# Tuning an antibody against BSH

The target is chromatin structure-remodeling complex protein BSH from Pentapetalae, possibly a single domain: MKPYPAWTSFKSPVKFRIPTAENIVPIRLDIEIDGQRYRDTFTWNPSDPDSEISMFAKRTVKDLKLPPPFVTQIAQSIQVNIVVVARNFCG

The starting antibody Fv: VH: DVKLVESGGGLVKLGGSLKLSCAASGFEFIMFGMSWVRQTPEKRLELVATISVAGLKTYHPDTMKGRFTISRDNAKNTLYLQMSSLKSEDTALYYCARRSGDPSIQVFYWGQGTTLTVSS VL: DVVMTQTPLSLPVSLGDPASISCRSSQSLLDYFGDTLLHWYLQKPGQSPKLLIYKASNRESGVPDKFSGSGSGTDFTLKISRVEAEDQGVYFCSQGLTELHTFGGGTKLEIK

Folding the sequences together gives this model.
Amino acid sequence: MKPYPAWTSFKSPVKFRIPTAENIVPIRLDIEIDGQRYRDTFTWNPSDPDSEISMFAKRTVKDLKLPPPFVTQIAQSIQVNIVVVARNFCG
Amino acid sequence: DVKLVESGGGLVKLGGSLKLSCAASGFEFIMFGMSWVRQTPEKRLELVATISVAGLKTYHPDTMKGRFTISRDNAKNTLYLQMSSLKSEDTALYYCARRSGDPSIQVFYWGQGTTLTVSS
Amino acid sequence: DVVMTQTPLSLPVSLGDPASISCRSSQSLLDYFGDTLLHWYLQKPGQSPKLLIYKASNRESGVPDKFSGSGSGTDFTLKISRVEAEDQGVYFCSQGLTELHTFGGGTKLEIK
């Protein structure tokens, strides 16, 4: 694990690590459910509350008129992307 | 056929405002992030703004921040650029650009552009 | 911002000769997922830019195999094996690593 000494050393069990100096994580989504597909690219501030992920997923599904199972998949995929980026910085 | 048709360009006075539109057809608009890219009279290319597929995330260079607002109407397959506080440096050919559908690639597919001229 | 530097700015070539264009970035263009997000566009006279090469070395559909891209990290090259009149125009490199994509200054290729 590559240390980021100011933010990682004394916290509760780490749910993710912040991999950039600006605390911004790139998110790449490619989700397909029952022949419908959602792909998007954006960034996420991992310091935002987890409720922001859920709200983003719900708003995305509503705006794009996607089926309800997409809500869970979008939210989970954002969370997985955050973990993957933190793991790659820490090795 | 994939088509991106920009409109709304023209001659505007220094400090003025203008809204550009881009009508998209021939592809599923809600599957793609979109951008505005401009080409200056010196032929340099500059990203102006980028917007995510759902329209919930937007990005602007610092020089455009606060003056330019990108938006999209997914029901109308239309991309917008609201511009204000226009400067002479904003004179350019403005391209609507579709980003790739594959998030691992991150490229542009360009329209034909609409010209903005800012006069003093 | 990621600064993209292209050389040369002007590239006169004899018909049938090879050509080579360099692009350097101010930081590595390898992303977290292992993709190198360096792209090449060609803008022919009077036209909008068209994608030529994506992710350093992949030709876009319909692009002839005389075009090849190479490089990694911060140093990239576009090669044209035999230049024809239809290859004239301005070549741009671009980075797609950040949401604030940036472009090189362009290389104008002309038949001399």

The site spans strands bearing Arg28 and Arg37 through Trp44, plus helical residues including Phe56 and Leu64. Antibody residues are marked heavy-chain or light-chain and numbered sequentially along each chain; all others belong to the target. Every structure and outcome here is a model's prediction, not a laboratory measurement.

## Heavy-chain K57Q + light-chain F33Y

Heavy-chain Lys57 lies against Phe42, Trp44 and Phe56, and light-chain Phe33 against Arg28. What follows from removing a charge and adding a hydroxyl?

Result: Predicted affinity is lower than the starting design's, and no reliable pose emerges. Lysine may suit that aromatic pocket better than the shorter, neutral glutamine.

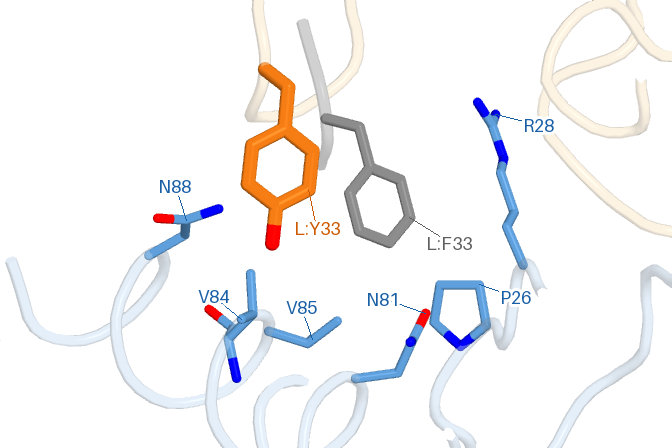
Light-chain F33Y on the earlier pose near Arg28, with the old side chain gray, the new one orange and target residues blue. Throughout, dashed lines are the polar contacts of just the one model drawn; only those that persist from model to model count as bonds in the text.

## Heavy-chain S52W + R99Q

Heavy-chain Ser52 grazes Asp40, Thr41 and Phe42, while heavy-chain Arg99 grazes Thr41. How do tryptophan and glutamine fare here?

Result: The pair is expected to hurt. The binding position becomes uncertain, perhaps because tryptophan needs more room than serine leaves.

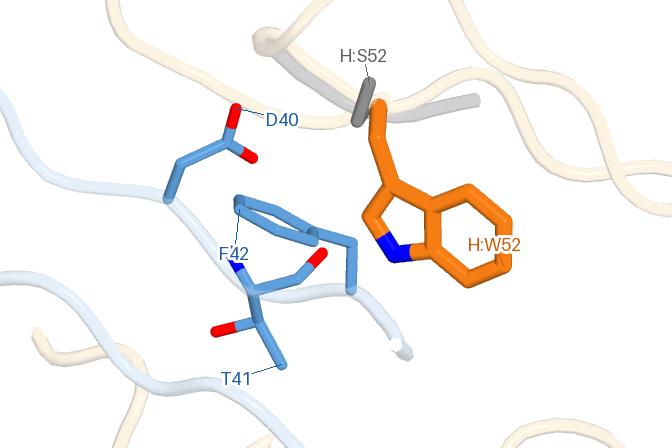
Heavy-chain S52W on the earlier pose, beside Asp40, Thr41 and Phe42.

## Heavy-chain S104R + light-chain D31L

Heavy-chain Ser104 brushes Arg28, which forms a salt bridge with light-chain Asp31. What happens when both neighbors change?

Result: Predicted affinity decreases, with no dependable pose. Removing an acid and adding a base beside Arg28 plausibly turns attraction into repulsion.

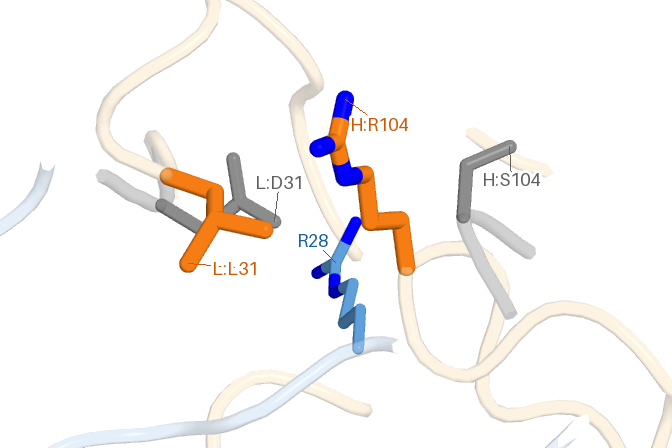
Heavy-chain S104R + light-chain D31L on the earlier pose, around Arg28.

## Heavy-chain S104T + light-chain L37I

Heavy-chain Ser104 and light-chain Leu37 both make only glancing contact with Arg28. Do conservative substitutions matter here?

Result: They are predicted to be damaging, and the complex cannot be placed confidently. Those faint contacts do not explain why.

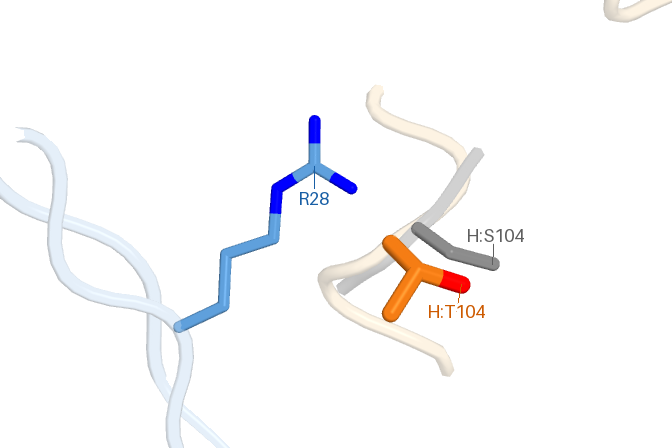
Heavy-chain S104T on the earlier pose, near Arg28.

## Heavy-chain V53H + light-chain E99G

Heavy-chain Val53 rests on Tyr38, Asp40 and Leu64, and its backbone hydrogen-bonds to Asp40. Light-chain Glu99 skims Thr41, Phe42 and Thr43. What do histidine and glycine bring?

Result: Predicted affinity is lower, and the pose is unresolved. Histidine may fit valine's niche poorly, or glycine may loosen its loop.

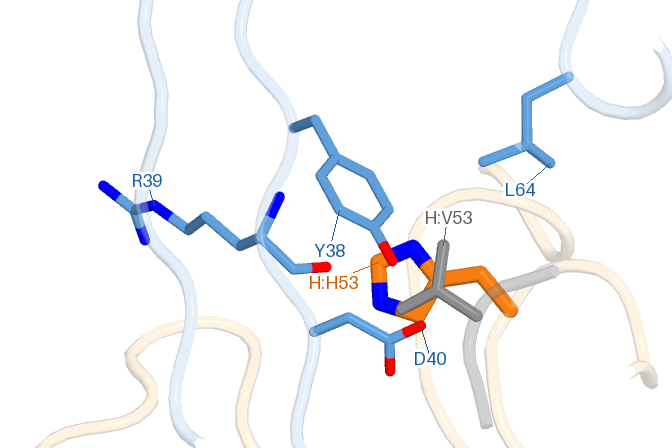
Heavy-chain V53H with Tyr38, Arg39, Asp40 and Leu64.

## Heavy-chain M31F + light-chain F33M

Heavy-chain Met31 sits at the fringe of Arg37 and Arg39, while light-chain Phe33 leans on Arg28. What if they trade side chains?

Result: The exchange is expected to hurt, leaving no trustworthy pose. Losing a flat ring against arginine is one possible cause.

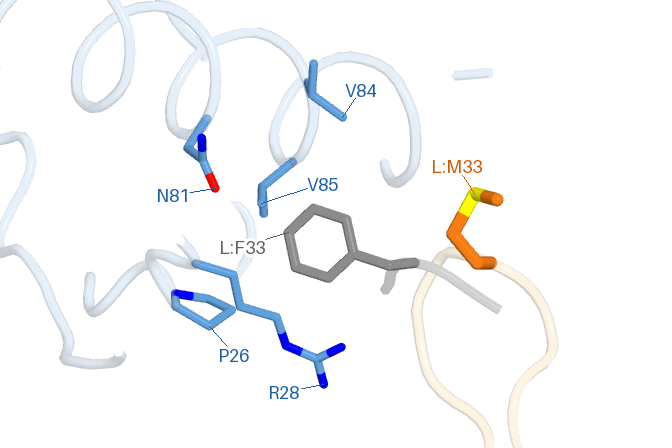
Light-chain F33M on the earlier pose, near Pro26 and Arg28.

## Heavy-chain Y59N + light-chain Y32S

Heavy-chain Tyr59 contacts Phe42 and hydrogen-bonds to Thr43. Light-chain Tyr32 covers Pro26, Val85 and Phe89, and its backbone bonds to Asn88. How much do these rings matter?

Result: The mutations are predicted to be tolerated, with about the same affinity, and are not kept. Heavy-chain Asn59 has no steady partner, and light-chain Ser32 grazes Met55 and Lys62. The pose differs, so this says little about the tyrosines' original roles.

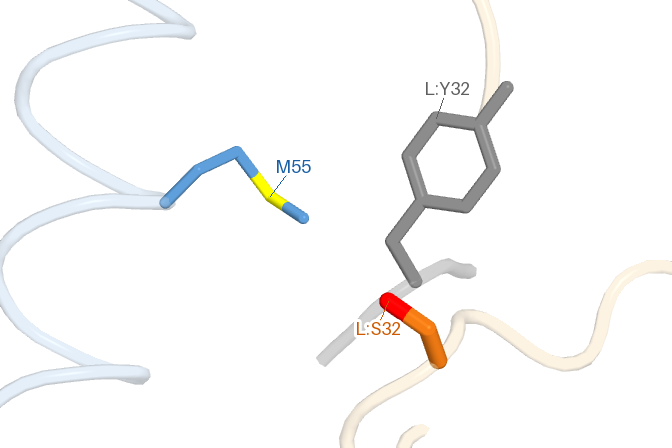
Light-chain Y32S near Met55, with the old binder laid onto the new pose.

## Heavy-chain V53K + L56W

Heavy-chain Val53 meets Tyr38, Asp40 and Leu64, and heavy-chain Leu56 meets Phe56 and Arg59. How does this loop respond to larger residues?

Result: Predicted affinity decreases, and no clear pose forms. Either side chain might disturb the fit against strand and helix.

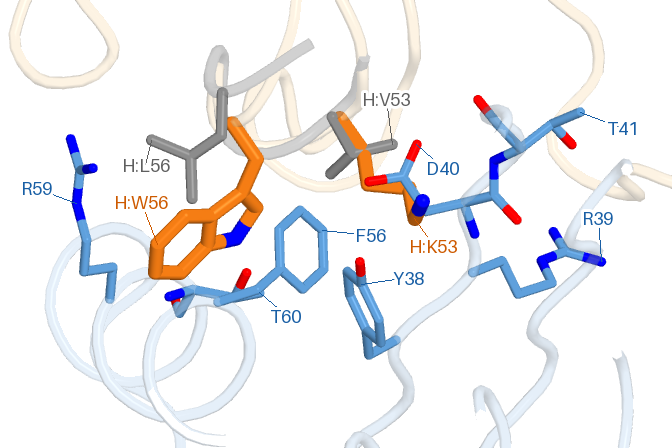
Heavy-chain V53K + L56W on the earlier pose, near Tyr38, Asp40, Phe56 and Arg59.

## Heavy-chain V53W + Y59N

Heavy-chain Val53 sits by Asp40 and Leu64, and heavy-chain Tyr59 by Phe42 and Thr43. What comes of enlarging one and shrinking the other?

Result: This is predicted to be damaging, with the pose uncertain. Since Y59N was tolerated in another pairing, suspicion leans toward the tryptophan.

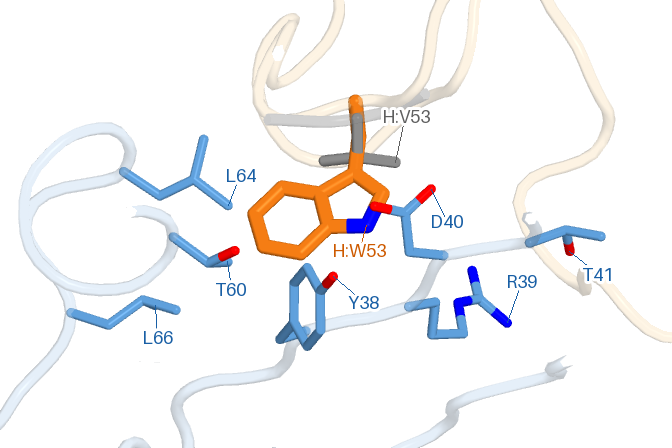
Heavy-chain V53W on the earlier pose, near Tyr38, Asp40 and Leu64.

## Light-chain F33Y + E99L

Light-chain Phe33 contacts Arg28, and light-chain Glu99 only brushes Thr41 through Thr43. What do tyrosine and leucine do together?

Result: Predicted affinity is far higher, making this the best design so far. Light-chain Leu99 settles onto Thr41 and Phe42, while light-chain Tyr33 skims Pro5 and Asn81. Heavy-chain Ile30 loosens from Leu64, and light-chain Asp35 loses its salt bridge to Arg28.

A nonpolar side chain probably suits Phe42 better than a charged one. F33Y also appeared in an unfavorable variant, which points toward leucine, though neither mutation is tested alone.

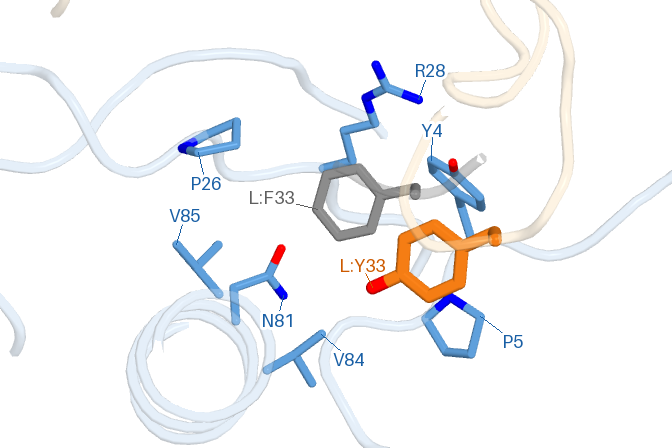
Light-chain F33Y with Tyr4, Pro5, Arg28 and Asn81.

## Heavy-chain I30K + light-chain L100G

Heavy-chain Ile30 now just grazes Leu64, and light-chain Leu100 has no steady target contact. Do such peripheral positions count?

Result: The pair is expected to help and joins F33Y + E99L in the best design so far. Heavy-chain Lys30 hydrogen-bonds to the backbone of Leu64, plausibly capping the helix. Light-chain Gly100 still has no steady contact but may let its loop adjust.

Elsewhere, the backbone of light-chain Leu97 bonds to Arg28 and heavy-chain Ser52 meets Phe42, while heavy-chain Tyr59 releases Phe42 and Thr43.

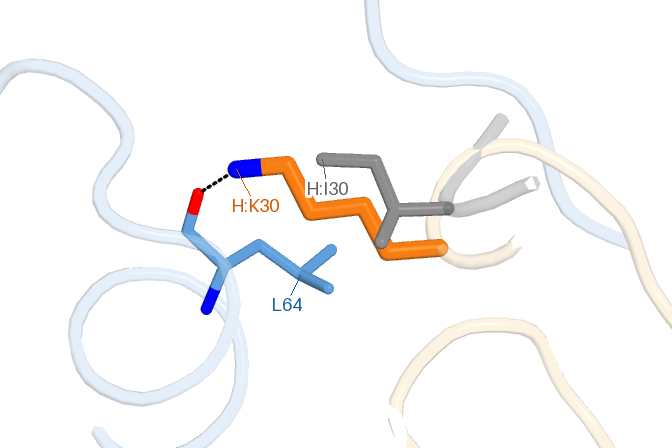
Heavy-chain I30K beside Leu64.

## Heavy-chain G101T + P103Q

The backbone of heavy-chain Gly101 hydrogen-bonds to Arg39, and heavy-chain Pro103 nestles among Tyr4, Arg28, Asp30 and Arg39. What do polar side chains offer this loop?

Result: Predicted affinity is far lower than for the best design so far. Heavy-chain Thr101 keeps the backbone bond, but heavy-chain Gln103 shifts to Arg39 and Asp40 and hydrogen-bonds to Thr41. Glycine and proline may set a loop shape worth more than the added bond.

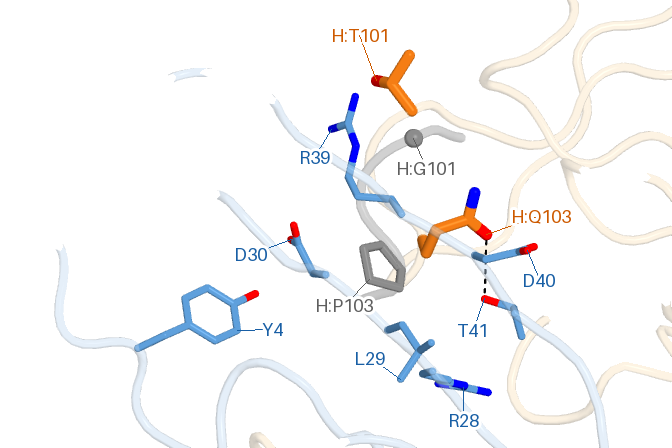
Heavy-chain G101T + P103Q near Tyr4, Arg28, Asp30, Arg39 and Thr41.

## Heavy-chain D102E + Q106R

Heavy-chain Asp102 brushes Arg39, and heavy-chain Gln106 hydrogen-bonds to Thr41. How do a longer acid and a new base fare?

Result: They are predicted to be severely damaging. Heavy-chain Glu102 forms salt bridges with Arg37 and Arg39 but approaches Asp30. Heavy-chain Arg106 sits near Arg28, which loses its bond to light-chain Leu97. Repulsion between like charges probably outweighs the gains.

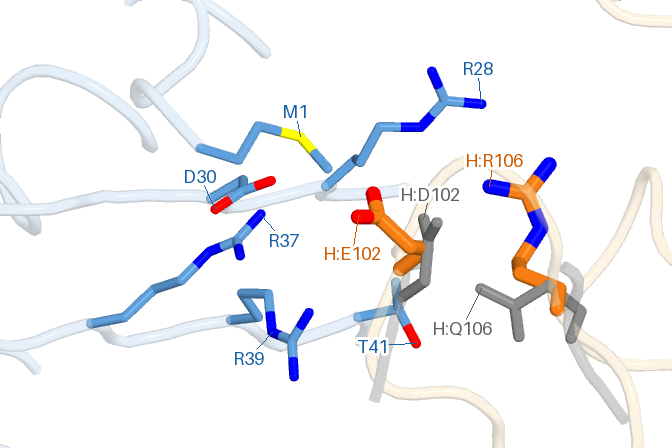
Heavy-chain D102E + Q106R among Arg28, Asp30, Arg37, Arg39 and Thr41.

## Heavy-chain F32D + light-chain D31A

Heavy-chain Phe32 has no steady target contact, while light-chain Asp31 pairs with Arg28. What if one chain gains an acid and the other loses one?

Result: Predicted affinity decreases. Neither new residue engages the target, and heavy-chain Lys30 and heavy-chain Val53 slip from Leu64, despite new contacts elsewhere with Thr41 and Arg28. The missing salt bridge is a likely contributor, consistent with the D31L variant.

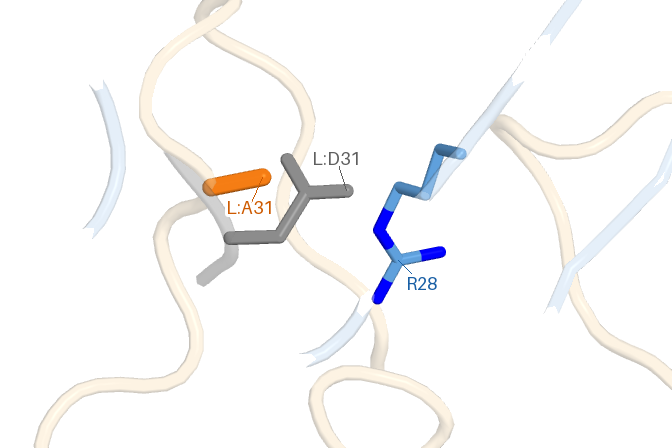
Light-chain D31A beside Arg28.

## Heavy-chain V53W + G101Q

Heavy-chain Val53 contacts Asp40 and Leu64, and heavy-chain Gly101 bonds to Arg39 through its backbone. What does extra bulk do at these positions?

Result: The pair is expected to hurt greatly. Heavy-chain Trp53 spreads across Arg37 through Asp40 and Leu64, adding a hydrogen bond to the Arg39 backbone. Heavy-chain Gln101, however, loses its bond to Arg39. More contact need not mean a better fit, and either larger residue may strain its loop.

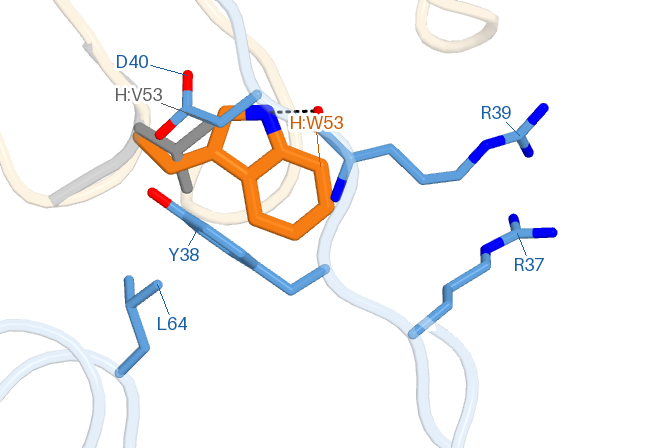
Heavy-chain V53W with Arg37, Tyr38, Arg39, Asp40 and Leu64.

## The overall best design

The best design carries heavy-chain I30K and light-chain F33Y + E99L + L100G. Its interface is confidently modelled, and its predicted affinity is far higher than at the start.

Final sequence: VH: DVKLVESGGGLVKLGGSLKLSCAASGFEFKMFGMSWVRQTPEKRLELVATISVAGLKTYHPDTMKGRFTISRDNAKNTLYLQMSSLKSEDTALYYCARRSGDPSIQVFYWGQGTTLTVSS VL: DVVMTQTPLSLPVSLGDPASISCRSSQSLLDYYGDTLLHWYLQKPGQSPKLLIYKASNRESGVPDKFSGSGSGTDFTLKISRVEAEDQGVYFCSQGLTLGHTFGGGTKLEIK

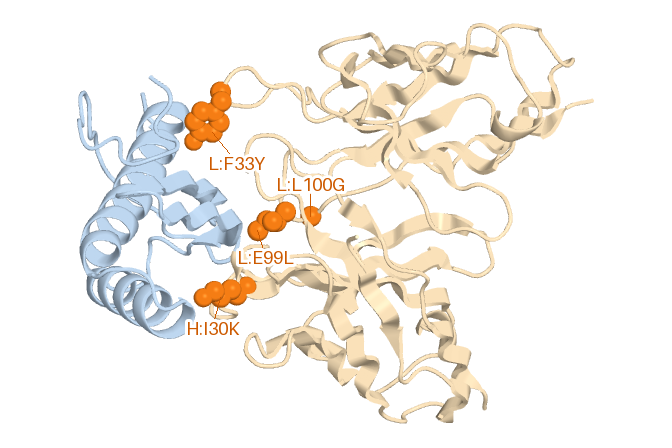
The final complex, with the target pale blue, the binder pale orange and changed side chains as orange spheres.

## What this target wants

Along the strands, the predictions favor nonpolar leucine at light-chain 99 against Thr41 and Phe42, and an acid at light-chain 31 facing Arg28. They also favor heavy-chain Gly101 and Pro103 by Arg39, and neutral heavy-chain Gln106 bonding to Thr41. Light-chain Tyr33 supplies a ring against Tyr4.

Toward the helix, they favor compact heavy-chain Val53 and Ala54 by Leu64, and heavy-chain Leu56 on Phe56. Lysine suits heavy-chain 57, among the aromatic rings, and heavy-chain 30, reaching the Leu64 backbone.

They disfavor bulky replacements at heavy-chain 52, 53 and 101, added positive charge near Arg28, and loss of its acidic partner at light-chain 31. Because the mutations came in pairs, each single-position preference remains an inference.